Student: The target is a rhodanese-like protein from Pleurocapsales. Its sequence is: MSEPKAEAKPILEAKETLSETVPTPPKLTSISSAQALKERLDWGEPALTIIDARDRGAYLEERIMGAMLMSDVNNLSENRDIYVYGKSNEEAAEAANNLRQAGFENVSQLQGGLAGWKAIDGFTEGRAA

The starting minibinder, 63 residues long, is: HLLTFREGIRAHRRAMRSPALRREFRDFMVANGFMGEGEEFRDFNAHYLVKVMRLFLRDRAAR

Folding the sequences together gives this model.
């Protein structure tokens, strides 16, 4: 019988997320580091959402992989866990507050934005990626 | 053999451009509990989809 550890850890995490109750990650805090976001993505959470509050030009040039442009967000469930980043921590904080005012229940400001994400070798996409 | 995550990103992009492979992938996700029957790919973050794509391709190669 093959041992689970003979397979890649991400596969086991994805399987556990879907097939049974998965240990809940630590409660989403109002502010998060890039490392915290990476750890939640590595756990394989299916509905975790990343929102880019910058302008469309910056978004198209380079963004965190899978990020949605805030101006394009619609029909997003209010109970989703959301990480939002901007061109500065101030812009991210404003965007997070706007999302909370719009009724989103689980919003975390990502500190350091795209630059902080790249500093820990996070995956990006876009014209420059 | 399991692709790396970066290889998985490329593989996922290719698979989504093929209607037949896209359907196979969806069927794999539903059959194995990675997606509910009423859900669509847009309901899931990109990192999750890439992780499952890597599993799908390994399973497909073993057939």
């Amino acid at each position: 019988m093959s041992e689970p550890k003979a397979e890649a850890k991400p596969i086991l995490e994805a399987k556990e997320t879907l097939s049974e109750t998965v240990p809940t990650p630590p409660k989403l805090t109002s502010i998060s580091s890039a490392q915290a976001l990476k750890e939640r993505l590595d756990w394989g959470e299916p509905a975790l959402t990343i929102i880019d509050a910058r302008d469309r030009g910056a978004y198209l040039e380079e963004r965190i992989m899978g990020a949605m442009l805030m101006s394009d967000v619609n029909n997003l469930s209010e109970n989703r866990d959301i990480y939002v980043y901007g061109k500065s921590n101030e812009e991210a904080a404003e965007a997070a507050n706007n999302l909370r005012q719009a009724g989103f229940e689980n919003v975390s400001q990502l500190q350091g934005g795209l630059a902080g994400w790249k500093a820990i070798d996070g995956f990006t996409e876009g014209r420059a990626a | 053999h399991l692709l790396t995550f970066r290889e998985g990103i490329r593989a996922h992009r290719r698979a989504m451009r093929s209607p037949a492979l896209r359907r196979e992938f969806r069927d794999f996700m539903v059959a194995n509990g990675f997606m509910g029957e009423g859900e669509e790919f847009r309901d899931f973050n990109a990192h999750y989809l890439v992780k499952v794509m890597r599993l799908f391709l390994r399973d497909r190669a073993a057939r």

Where do they meet?

Tutor: At a site made largely of loops. The binder's first helix rests on target M65 and F123, a binder loop runs past target P46, and the third helix reaches target L41, D42 and M65. Every structure and verdict on binding here comes from computation rather than experiment. Each mutant is compared with its parent, the best design so far.

Student: Gain, loss or no change from H47->P in the binder?

Tutor: A large predicted loss. Binder H47, in the third helix, lies against target L41 and M65; with proline, no reliable binding mode emerges. Proline lacks a backbone NH and may distort that helix.

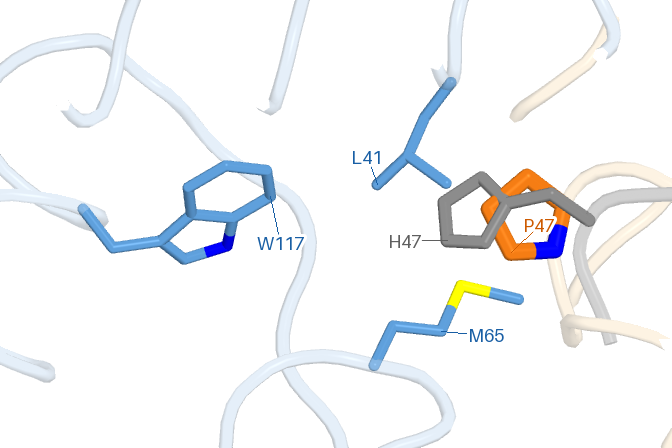
H47->P near target L41, M65 and W117, with the old side chain gray, the new one orange and target residues blue. Only one of the repeated predictions is pictured each time, with dashes for its possible hydrogen bonds; only those that persist from model to model count as bonds in the text.

Student: Could H47->F weaken the interaction with the target?

Tutor: Unlikely; it is predicted to strengthen it. Phenylalanine keeps target L41 and M65 and also reaches W117 and F123, while binder K51 settles against target D42. A nonpolar ring probably suits this greasy patch better than polar histidine. This mutant becomes the parent.

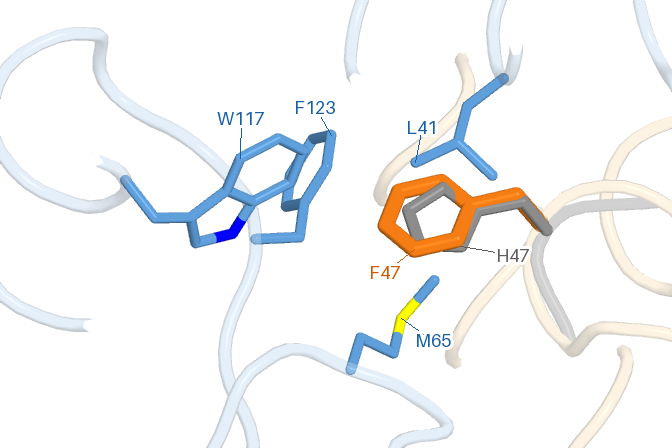
H47->F among target L41, M65, W117 and F123.

Student: Claim: I9->T/F47->W/K51->Q binds better than the parent. Agree or disagree?

Tutor: Disagree; predicted binding is far worse, with no dependable placement. In the parent, first-helix I9 covers target M65 and F123, and binder K51 hydrogen-bonds to the backbone of target D42. Tryptophan may crowd the patch that phenylalanine fits, but any of these swaps could be responsible.

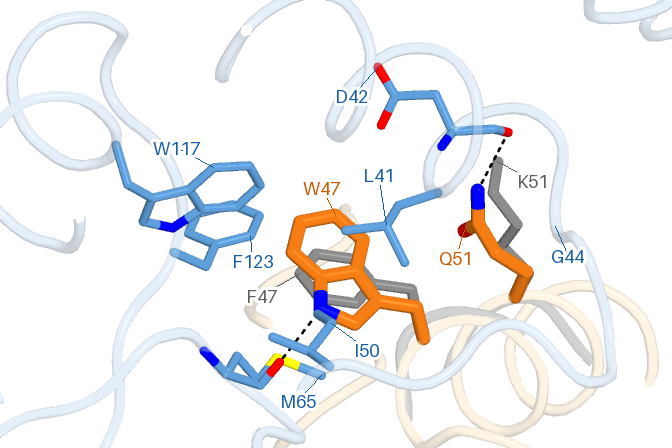
F47->W/K51->Q near target L41, D42, M65 and W117.

Student: Gain, loss or no change from F47->W/Y48->M/L55->W?

Tutor: A heavy computed loss, leaving the complex uncertain. All lie in the binder's third helix, where Y48 touches target L18 and P46, and L55 has no lasting contact. Tryptophan at 47 is again suspect, though it is not isolated.

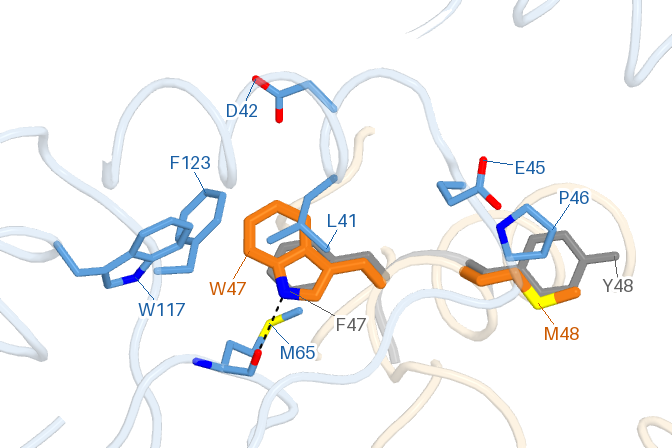
F47->W/Y48->M near target L41, P46, M65 and W117.

Student: Could F47->M alone weaken the interaction?

Tutor: Yes, it is expected to weaken it greatly. The ring's contacts with target L41, M65, W117 and F123 give way to an unresolved interface. Methionine is also nonpolar, so the ring's flat, rigid shape probably matters.

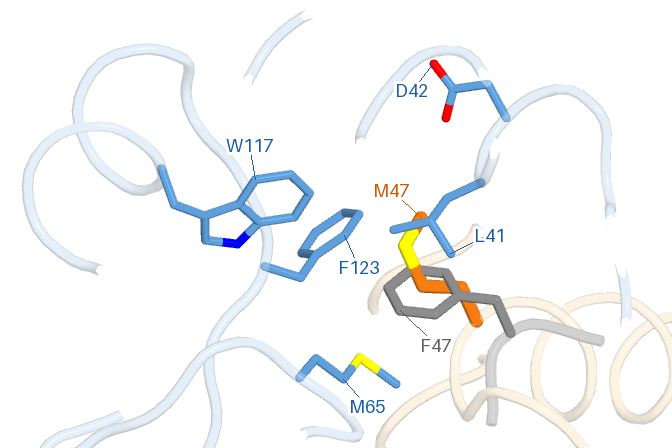
F47->M among target L41, M65, W117 and F123.

Student: Claim: F47->H/K51->N/A62->R improves on the parent. Agree or disagree?

Tutor: Disagree; it is modelled as much worse, with no convincing fit. Histidine returns polarity to the greasy patch, and asparagine may be too short to reach target D42 as lysine does. Binder A62, near the chain's end, has no regular contact to lose.

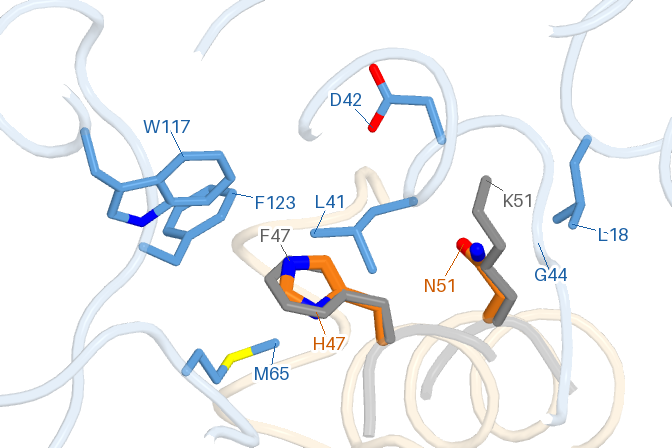
F47->H/K51->N near target L41, D42, M65 and F123.

Student: Gain, loss or no change from G33->V/L55->F?

Tutor: A large predicted loss. Binder V33, in the loop, newly touches target L12, while position 55 still lacks a steady partner. Binder R13 gains a salt bridge to target E125, and binder K51 stops leaning on target D42. These contacts don't explain so large a drop; perhaps the loop needs glycine's flexibility.

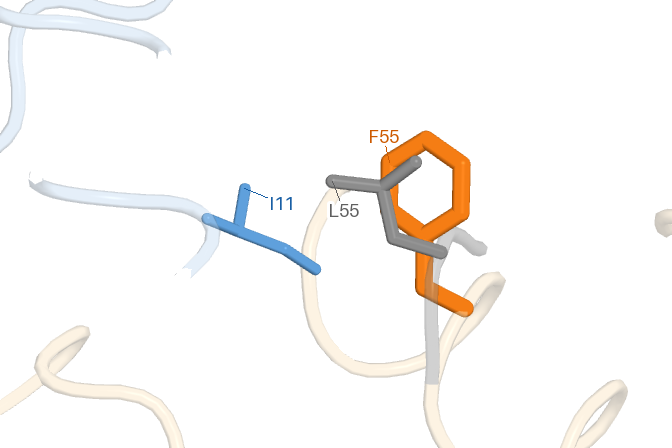
L55->F shown with target I11.

Student: Could A46->K/L55->R weaken the interaction?

Tutor: Unlikely; modelled binding improves. At the start of the binder's third helix, A46 touches only target M65. Lysine keeps that, reaches target G66 and forms a salt bridge with target E125. Binder R55 makes no steady contact, so the new charge pair is the likelier cause, though neither swap appears alone. Both carry forward.

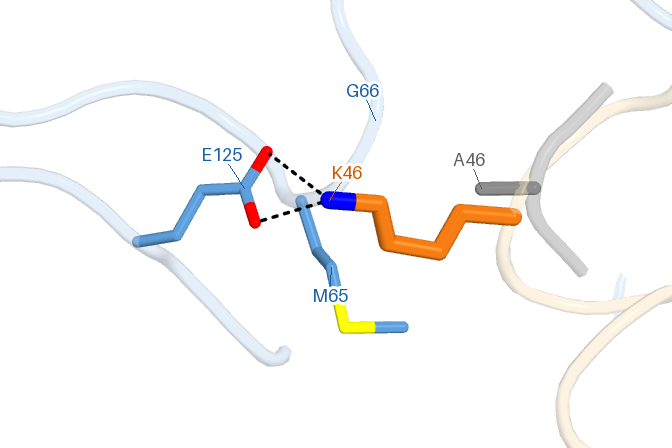
A46->K beside target M65, G66 and E125.

Student: Claim: F44->L/K46->N binds better than this parent. Agree or disagree?

Tutor: Disagree; the prediction is far worse, and the binder's position is unclear. Neutral asparagine cannot make the salt bridge to target E125, and leucine replaces a loop ring resting on target P46. Either change could hurt.

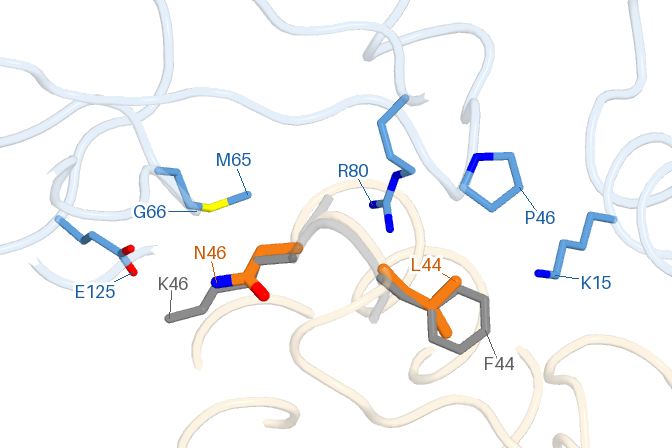
F44->L/K46->N near target P46, M65, G66 and E125.

Student: Gain, loss or no change from N32->Q/D43->Y?

Tutor: A steep computed loss, without a trustworthy complex. Binder N32, in the second helix, has no consistent contact, and binder D43, in the loop, hydrogen-bonds to target R80 through its backbone. Tyrosine could in principle keep that bond, so the contacts leave this unexplained.

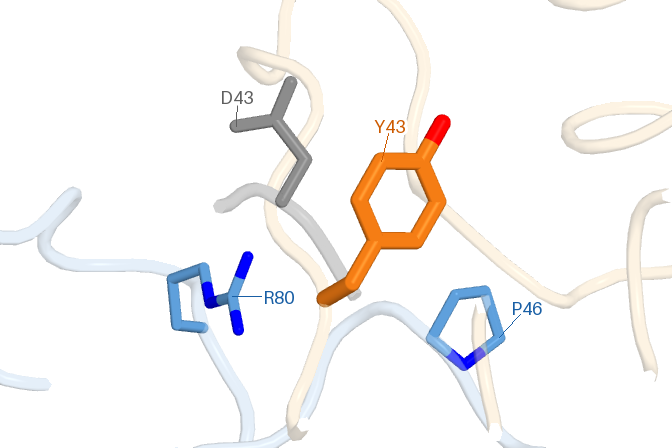
D43->Y beside target P46 and R80.

Student: Could F5->M/R22->K/E39->Q weaken the interaction?

Tutor: Unlikely; stronger binding is predicted, and this becomes the parent. In the binder's first helix, M5 keeps target F123 but gives up M65. Second-helix position 22 still has no steady partner, and binder Q39, in the loop, now grazes target A8. The binder shifts, and its K51 loses the hydrogen bond to target D42. The new seating may account for the gain, but no single swap can be credited.

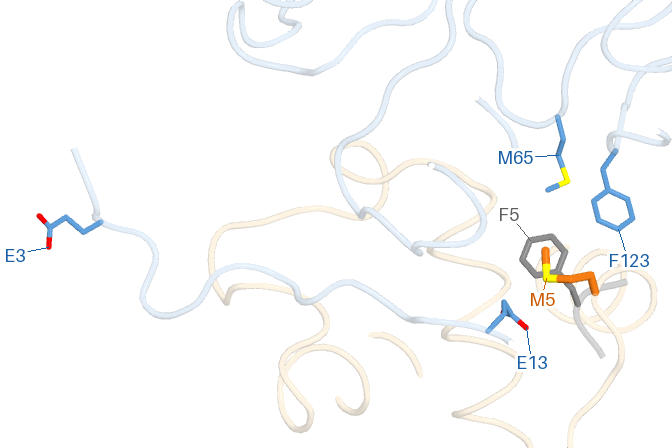
F5->M with target E3, E13, M65 and F123.

Student: Claim: M5->H/G36->S is better than the new parent. Agree or disagree?

Tutor: Disagree; computed binding is much poorer. Binder H5 still meets target F123, binder loop position 36 brushes target E7 and A8 instead of A6, and binder K51 regains its hydrogen bond. Nothing there clearly explains the drop, though histidine may be too polar for its spot.

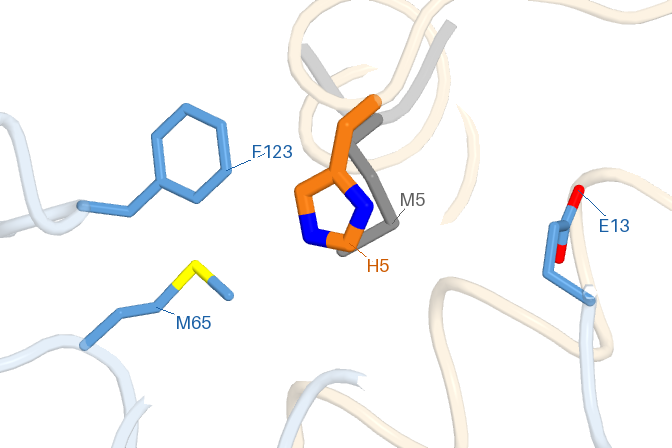
M5->H with target E13, M65 and F123.

Student: Gain, loss or no change from M5->F/Q39->A/F47->H?

Tutor: A predicted loss. The binder shifts: its F5 recovers target M65, its A39 sits against target A6, and its K51 again bonds to target D42. But binder H47 misses target W117 and F123, which plausibly outweighs those additions, given the earlier result for H47->F alone.

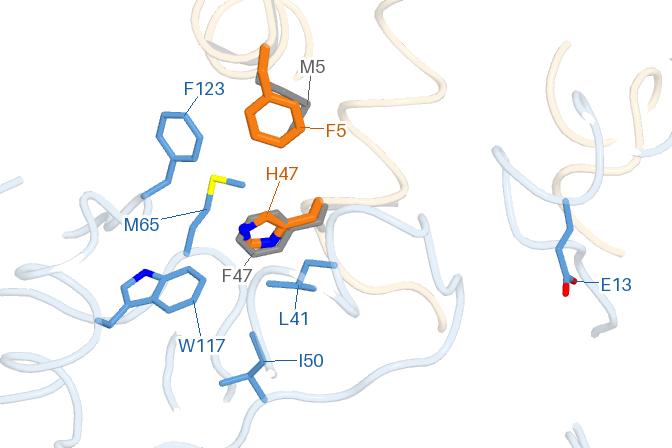
M5->F/F47->H near target L41, M65, W117 and F123.

Student: Could R6->Y/F44->L/Y48->V weaken the interaction?

Tutor: Yes, severely, by the prediction, which finds no clear arrangement. In the parent, first-helix R6 lies on target F123 and binder F44 on target A8 and P46. Binder Y48 touches target I11 and P46 and hydrogen-bonds to the backbone of target K9. Removing the rings around that proline may be the main cost.

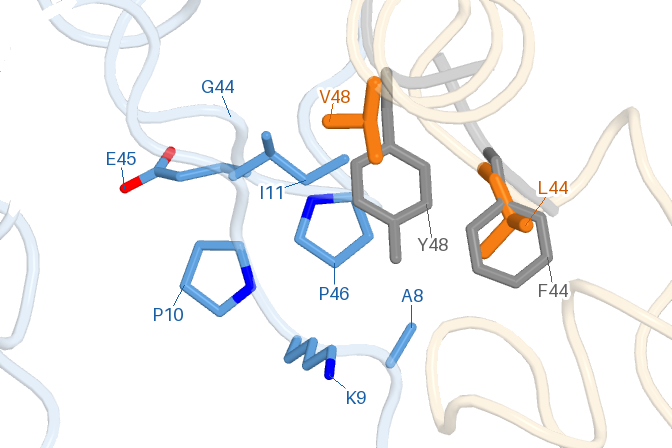
F44->L/Y48->V laid onto the parent's pose, near target A8, K9, I11 and P46.

Student: Claim: F44->I/Y48->L beats the parent. Agree or disagree?

Tutor: Disagree; it is expected to bind far worse. Binder I44 loses steady contact, and binder L48 retains only target P46. The binder moves, and although its K51 bond returns, its N45 loses hydrogen bonds to the backbone of target E45 and P46. The aromatic rings may help hold that asparagine in place.

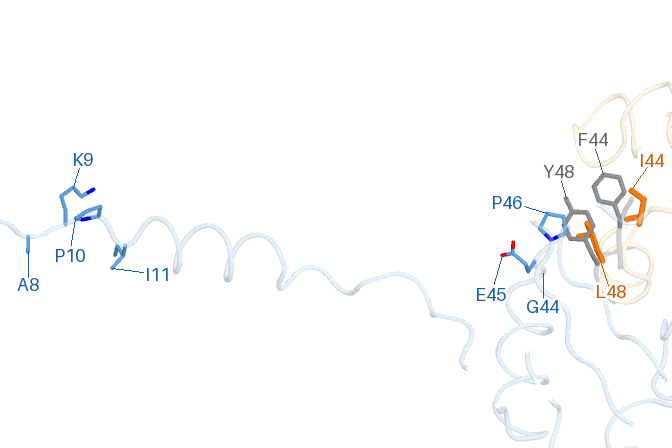
F44->I/Y48->L near target A8, K9, I11, E45 and P46.

Student: Gain, loss or no change from Y48->I/V52->L?

Tutor: A large modelled loss, with no credible docking. Isoleucine has no hydroxyl to offer the backbone of target K9, and leucine may crowd target I11, where the binder's third-helix V52 rests. Their effects can't be separated.

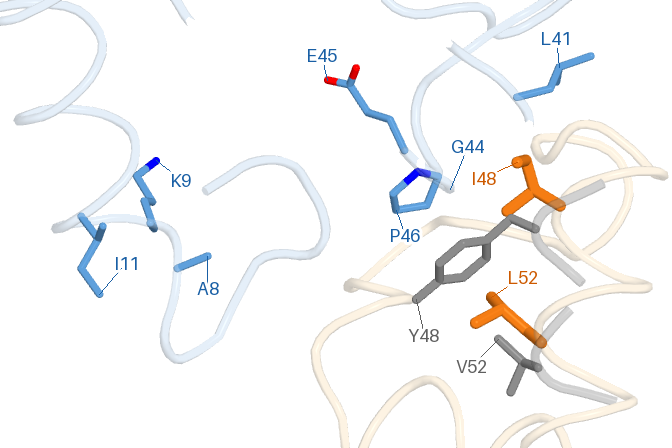
Y48->I/V52->L near target K9, I11 and P46.

Student: Could G33->V/N45->L/K51->R weaken the interaction?

Tutor: Yes, predicted binding falls sharply, and the placement becomes doubtful. In the parent, G33 bonds backbone to backbone with target K9, and binder K51 lies on target I11 and D42. Binder N45, in the loop, hydrogen-bonds to the backbone of target E45, P46 and L48, which a leucine side chain cannot do. That is a plausible cause, although G33->V also appears in an earlier large loss.

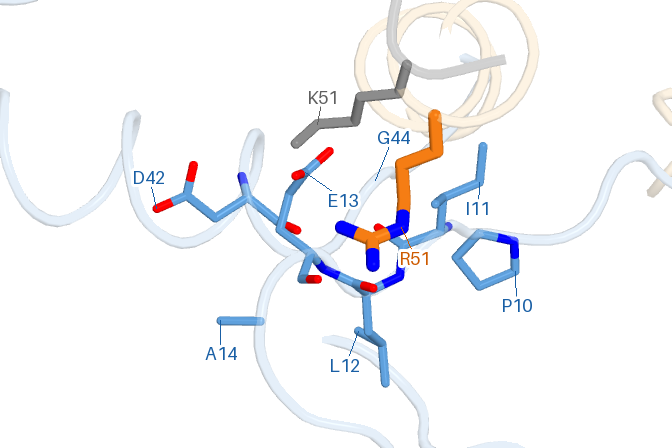
K51->R laid onto the parent's pose, near target I11, D42 and G44.

Student: Which design comes out best overall?

Tutor: The one carrying F5->M/R22->K/E39->Q/A46->K/H47->F/L55->R. It is predicted to bind far better than the start, with a confidently modelled interface. Its sequence is: HLLTMREGIRAHRRAMRSPALKREFRDFMVANGFMGEGQEFRDFNKFYLVKVMRRFLRDRAAR

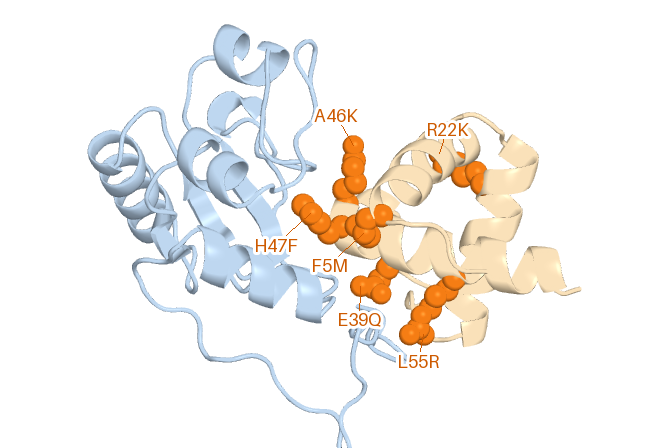
The final complex, with the target pale blue, the binder pale orange and side chains that differ from the start as orange spheres.

Student: So what does this target want from a binder?

Tutor: The predictions most clearly favor phenylalanine at binder position 47, against target L41, M65, W117 and F123. Histidine, methionine and proline all fare worse there, as do the mutants containing tryptophan.

The other preferences rest on combined swaps and are less certain. The predictions favor lysine at binder 46, paired with target E125, and aromatic rings at binder 44 and 48 around target P46, with the tyrosine also bonding to the backbone of target K9. They favor keeping binder N45 for its hydrogen bonds to the target backbone, and glycine at binder 33. Binder M5, R6 and I9 cover target F123, while binder K51 and V52 cover target I11.

They disfavor trading the rings at 44 and 48 for aliphatic side chains, and putting small polar groups against the greasy patch. An added contact is not enough by itself: the bond from binder K51 to target D42 returns in several mutants predicted to bind worse. What the predictions favor is well-fitted aromatic packing, with hydrogen bonds and a salt bridge around it.